# Reading a minibinder's interface with pyridoxamine 5'-phosphate oxidase

A phenylalanine on a loop marks this site on pyridoxamine 5'-phosphate oxidase, a vitamin B6 enzyme, here from a bacterium of the Terrabacteria group. Facing it is a helical minibinder of 93 residues. All structures are predicted, and the binding outcomes are computed from them rather than measured.

Target: MTAKPPQVRSLAQRRADVQQKLASEQDAWVASADASGAVHLVPLSFAWVGGRVVLATPGSSRTARNLRRTGWVRLALGPTRDVVIVEGTLHEQATNADPRLAEQHAAAVGFDAREEPGYVFFIVTPQRIQAWRTPAELPGRDVMRDGIWLEE

Starting binder: MDVDEALDALLELGERREDPVDFYDRVLDDDEGLSDAARAVRDYFGAAAMQRFFVIARRYQREGENDPEKRRELRAHLEAMVEDEMARVEARR

Mutations always refer to the binder. Each mutant is built on and compared with the current lead, which is initially the starting design.

## Helix 4 and the target's polar patches

Claim: p.Arg62Ile and the current lead are predicted to bind about equally. True or false?

Prediction: False; the mutant binds far worse. The binder's Arg62 forms a salt bridge with the target's Glu116 and a hydrogen bond to the backbone of Glu115. Isoleucine can make neither, which may explain why the model finds no reliable placement for the mutant.

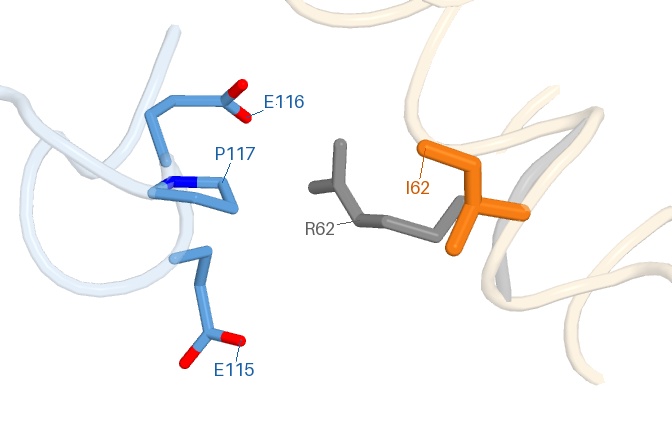
The p.Arg62Ile mutation is overlaid on the lead's pose near Glu115 and Glu116, with the old side chain gray, the new one orange and target residues blue. The close-ups each come from a single predicted structure, whose polar contacts are dashed; the text follows the consensus of the predictions, so the two can differ.

Does p.Arg52Ala make the binder less effective in the model?

Prediction: Yes, far less effective. The binder's Arg52 lies against the target's Gln26 and Ser45, hydrogen-bonds to both, and pairs with Asp27. Alanine has neither the reach nor the charge, and the docking becomes uncertain, suggesting that this arginine is an anchor.

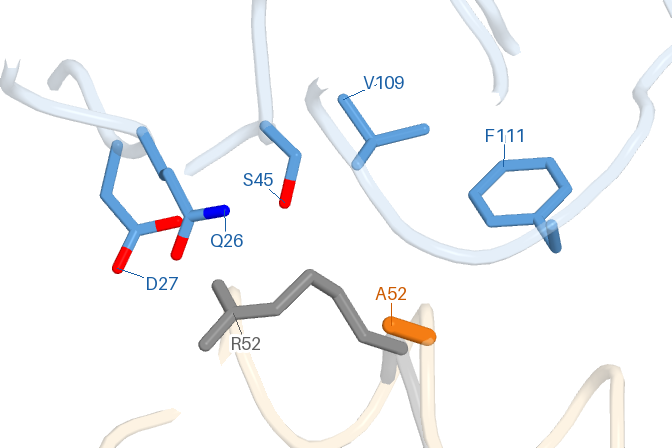
The p.Arg52Ala mutation is shown with the target's Gln26, Asp27 and Ser45.

Is p.Pro20Lys/p.Gln51Leu/p.Arg52Lys a predicted improvement or regression?

Prediction: A large regression, with no dependable pose. In the lead, Pro20 rests on the target's Tyr119 and Gln51 hydrogen-bonds to the backbone of the target's Pro43. Lysine at 52 keeps the charge but lacks arginine's branched array of hydrogen-bond donors. Any of the three mutations could be responsible.

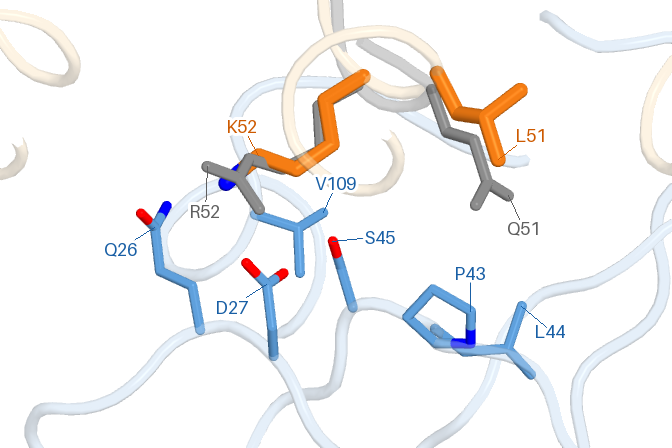
The p.Gln51Leu/p.Arg52Lys mutations are overlaid on the lead's pose near the target's Gln26, Asp27, Pro43 and Ser45.

Is p.Arg62Trp expected to be a gain-of-affinity mutation?

Prediction: No, it sharply reduces affinity. Tryptophan is large and can donate a hydrogen bond, but it offers no charge to the target's Glu116, and the complex cannot be modelled with confidence. Together with isoleucine, it suggests that hydrophobic bulk cannot replace arginine here.

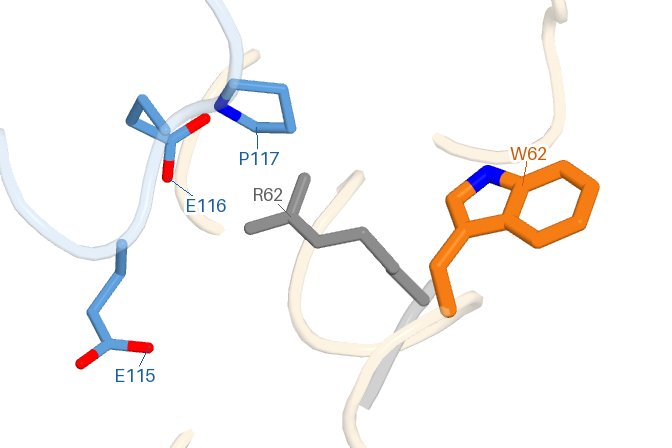
The p.Arg62Trp mutation is overlaid on the lead's pose beside the target's Glu115, Glu116 and Pro117.

## Helices 2 and 4 across the site

Would p.Asp19His/p.Asp25Glu/p.Arg59Lys strengthen the modelled grip?

Prediction: No, it weakens the grip. In the lead, Asp19 touches the target's Pro58, Asp25 pairs with the target's own Arg62, and Arg59 leans on the target's Glu115. Two mutations preserve charge, yet the pose becomes unreliable. Side-chain shape may matter, or the lost acid at 19; this mutant cannot separate them.

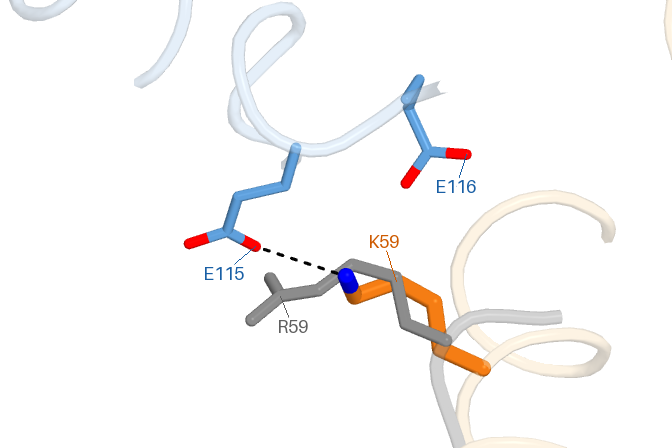
The p.Arg59Lys mutation is shown with the target's Glu115 and Glu116.

Claim: p.Ala48Arg leaves predicted binding about the same. True or false?

Prediction: False; binding is far worse. The binder's Ala48 fits against the target's Asp27 and Pro43. A nearby acid might seem to invite arginine, but no convincing pose emerges. Probably the space is too tight for so long a side chain.

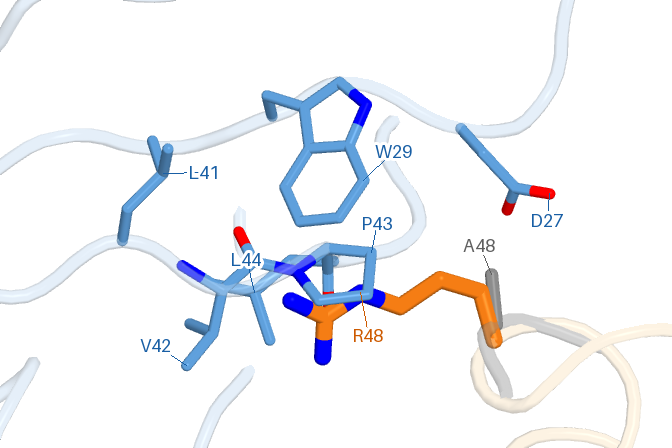
The p.Ala48Arg mutation is overlaid on the lead's pose near the target's Asp27, Trp29 and Pro43.

Does p.Pro20Ala/p.Val21Tyr/p.His77Glu make the modelled binder less effective?

Prediction: Yes, much less effective, and its placement is uncertain. Besides shrinking Pro20, the mutant puts a large ring where Val21 meets the target's Thr57, Pro58 and Ser61. It also removes His77, which hydrogen-bonds to the backbone of the target's Gly110. Crowding and lost contacts are both plausible causes.

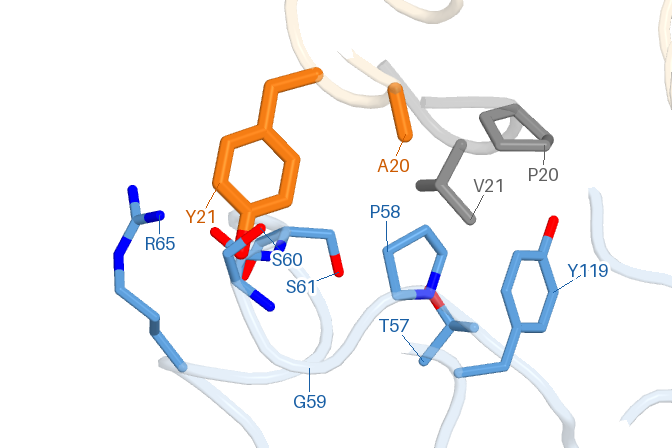
The p.Pro20Ala/p.Val21Tyr mutations are overlaid on the lead's pose near the target's Thr57, Pro58, Ser61 and Tyr119.

For computed binding, is p.Glu63Met an improvement or a regression?

Prediction: A regression. The binder's Glu63 sits close to the target's Glu115, so methionine should relieve a repulsion. Instead, the model loses confidence in the pose. The contacts do not explain this result.

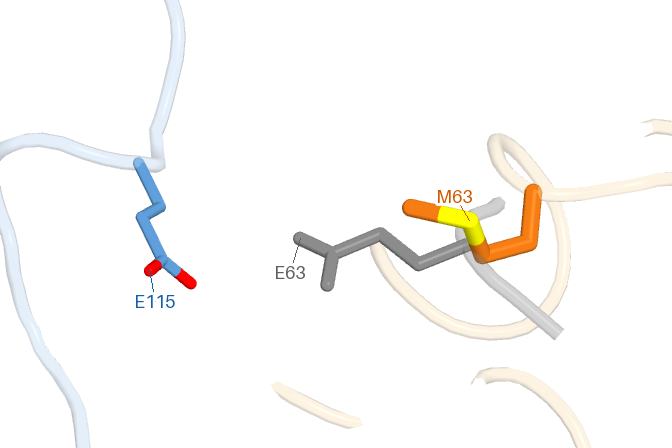
The p.Glu63Met mutation is shown beside the target's Glu115.

## Around the target's Pro43 and Gln26

Does p.Ala6Met/p.Ala47Pro/p.Asp84Arg bring a predicted gain in affinity?

Prediction: Yes, affinity improves. None of the three original residues has a steady target contact, and Met6 also stays clear. The new Pro47 settles against the target's Pro43, while Arg84 grazes the target's Gln26, Ala107 and Ala108. The binder's Arg88 also gains packing against Gln26. The broader contact may explain the gain, though no single mutation can be credited. This mutant becomes the current lead.

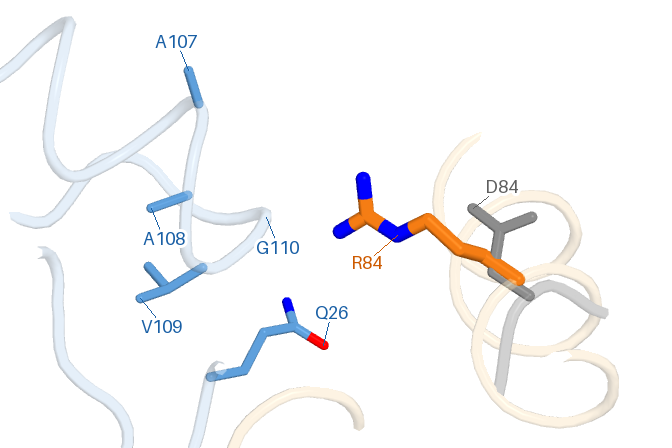
The p.Asp84Arg mutation is shown near the target's Gln26, Ala107 and Ala108.

Would p.Gln51Met strengthen the predicted grip?

Prediction: Yes, it strengthens binding. In this lead, Gln51 only brushes the target's Pro43 and Leu44, and methionine makes no steady contact in the mutant. The contacts therefore leave the gain unexplained, although a flexible nonpolar chain may suit these neighbours better than an amide. Met51 joins the current lead.

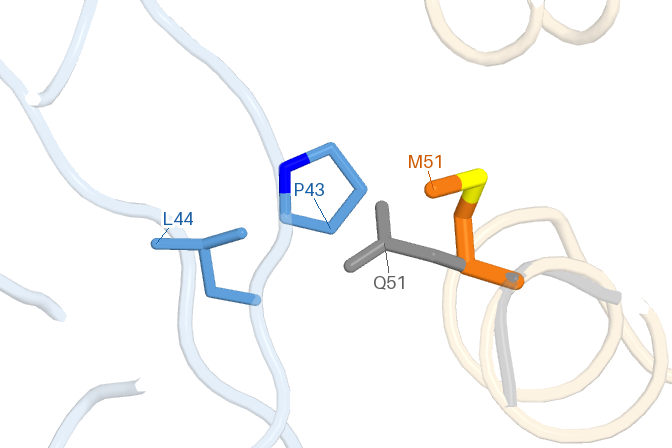
The p.Gln51Met mutation is shown with the target's Pro43 and Leu44.

Claim: p.Arg52Asn/p.Glu85Arg/p.Arg88Pro and the current lead bind about equally in the model. True or false?

Prediction: False; the mutant binds far worse. Asn52 keeps a hydrogen bond to the target's Ser45 and touches Phe111, but gives up Gln26, Asp27 and Val109. Arg85 replaces an acid near the target's Asp27 with a salt bridge, and also reaches Gln26 and Ser45. Pro88 loses arginine's contacts with the target's Ser24, Glu25 and Gln26, and may distort helix 5. Elsewhere, the binder's Arg59 gains a salt bridge while Asp25 loses one. The new charge pairs apparently cannot offset the combined losses.

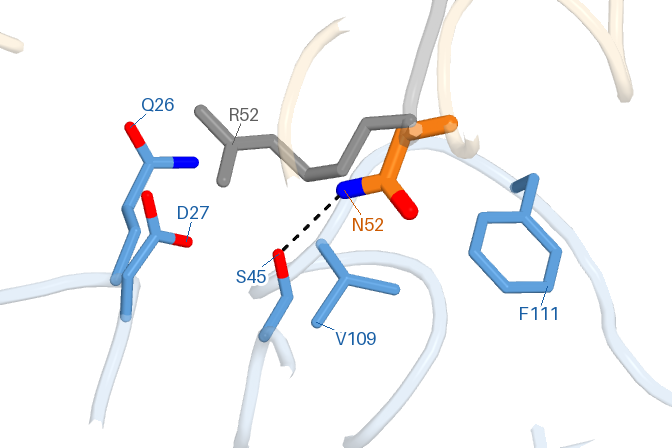
The p.Arg52Asn mutation is shown with the target's Gln26, Asp27, Ser45 and Phe111.

Does p.Pro47Val/p.Ala49Pro/p.Arg92Lys make the binder less effective in the model?

Prediction: No; it is about equally effective. Valine takes over proline's contact with the target's Pro43, and position 49 only skims the target's Asp27 before and after. Lys92 drops arginine's salt bridge to the target's Glu25, and the binder's Asp25 loses its bridge to the target's Arg62. Those pairs seem dispensable in this combination. The current lead stays.

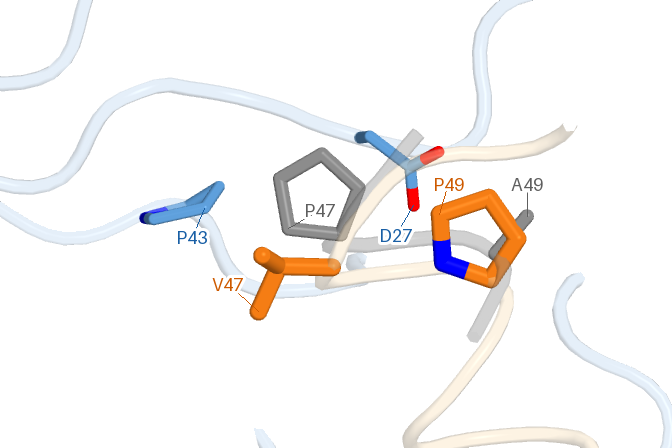
The p.Pro47Val/p.Ala49Pro mutations are shown with the target's Asp27 and Pro43.

## The target's Gly110 loop and the binder's helix 2

Is p.His77Gln a computed improvement or regression?

Prediction: A regression. The binder's His77 hydrogen-bonds to the backbone of the target's Gly110, whereas glutamine makes only glancing contact with Gly110 and Phe111. The binder's Arg62 also loses its backbone bond to the target's Glu115, though Asp19 gains contact with the target's Pro58. The rigid histidine ring probably positions its hydrogen bond better than a flexible amide can.

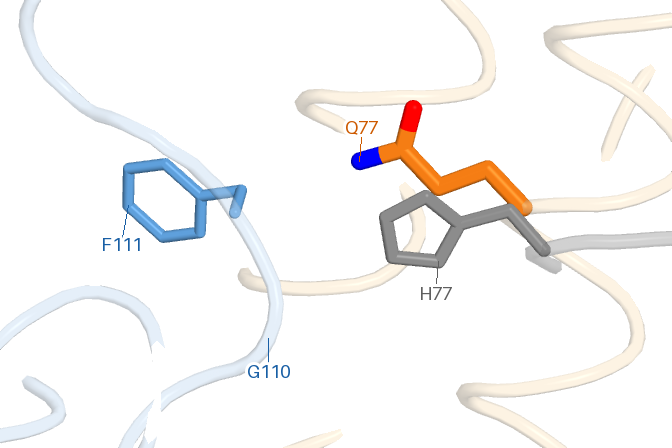
The p.His77Gln mutation is shown beside the target's Gly110 and Phe111.

Is p.Glu18Pro a gain-of-affinity mutation in the model?

Prediction: Yes, affinity improves greatly. Neither residue holds a contact with the target from this loop position. However, the binder's Tyr24 trades the target's Val42 and Pro43 for Leu44, Thr57 and Pro58, while Asp25 loses its salt bridge. Proline restricts the backbone, so it may set the loop and the following helix 2 in a better arrangement. Pro18 is carried into the current lead.

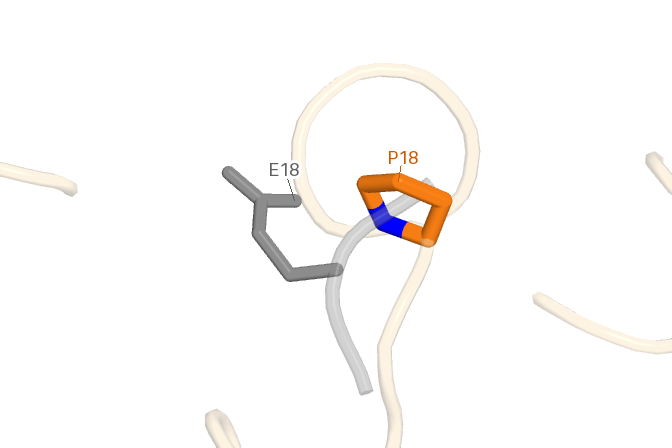
The p.Glu18Pro mutation is shown with no target residue close enough to draw.

Would p.Ile56Trp strengthen the modelled grip?

Prediction: No, it weakens the grip. Like isoleucine, tryptophan lies against the target's Phe111, and it adds a hydrogen bond to the Gly110 backbone. But the binder's His77 loses its own bond there, and the binder's Arg52 and Val55 lose contact with the target's Val109 and Tyr119, respectively. Despite new packing by the binder's Pro20 and Arg59, the larger ring seems to disturb more than it adds.

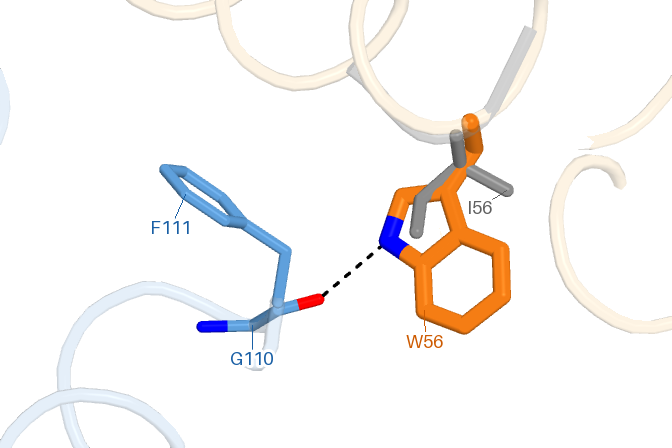
The p.Ile56Trp mutation is shown with the target's Gly110 and Phe111.

Claim: p.Tyr24Trp/p.Arg59Tyr/p.Arg88Asn has about the same predicted affinity as the current lead. True or false?

Prediction: False; it binds far worse, with no trustworthy pose. The lead's Tyr24 nestles among the target's Leu44, Thr57, Pro58 and Tyr119 and hydrogen-bonds to the last. Tryptophan is bulkier and lacks the hydroxyl. The other mutations remove long arginines that reach the target's Glu115 and Gln26, so the cause remains unresolved.

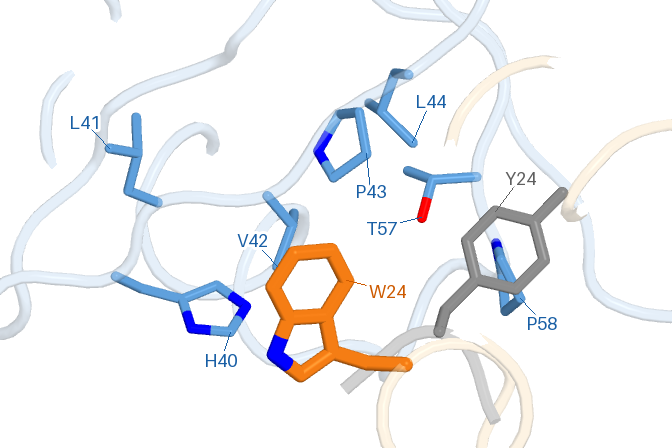
The p.Tyr24Trp mutation is overlaid on the lead's pose near the target's Leu44, Thr57 and Pro58.

## What this target wants

The best design carries p.Ala6Met/p.Glu18Pro/p.Ala47Pro/p.Gln51Met/p.Asp84Arg. It is predicted to bind far better than the start, with a confidently modelled interface in which Met51 now rests on the target's Pro43.

Final binder: MDVDEMLDALLELGERRPDPVDFYDRVLDDDEGLSDAARAVRDYFGPAAMMRFFVIARRYQREGENDPEKRRELRAHLEAMVEREMARVEARR

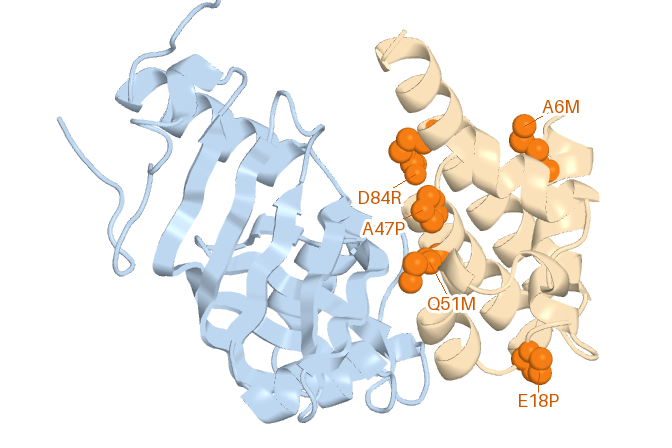
The final complex shows the target in pale blue and the binder in pale orange, with side chains that differ from the start as orange spheres.

The predictions favor arginine at binder position 52, facing the target's Gln26, Asp27 and Ser45, and at binder position 62, facing Glu115 and Glu116. They also favor histidine at binder position 77 for the target's Gly110 backbone.

Between these polar contacts, the models prefer closely fitted nonpolar side chains: the binder's Ala48 and Met51, with proline or perhaps valine at 47, around the target's Pro43, and the binder's Ile56 against Phe111. Proline at binder position 18 appears to help indirectly by seating Tyr24. The binder's Pro20, Val21, Tyr24, Arg59 and Arg88 look worth keeping, though they are changed only in combinations.

The predictions argue against replacing the anchoring arginines, crowding binder positions 48 or 56 with large side chains, and assuming that removing a like charge, as at Glu63, must help.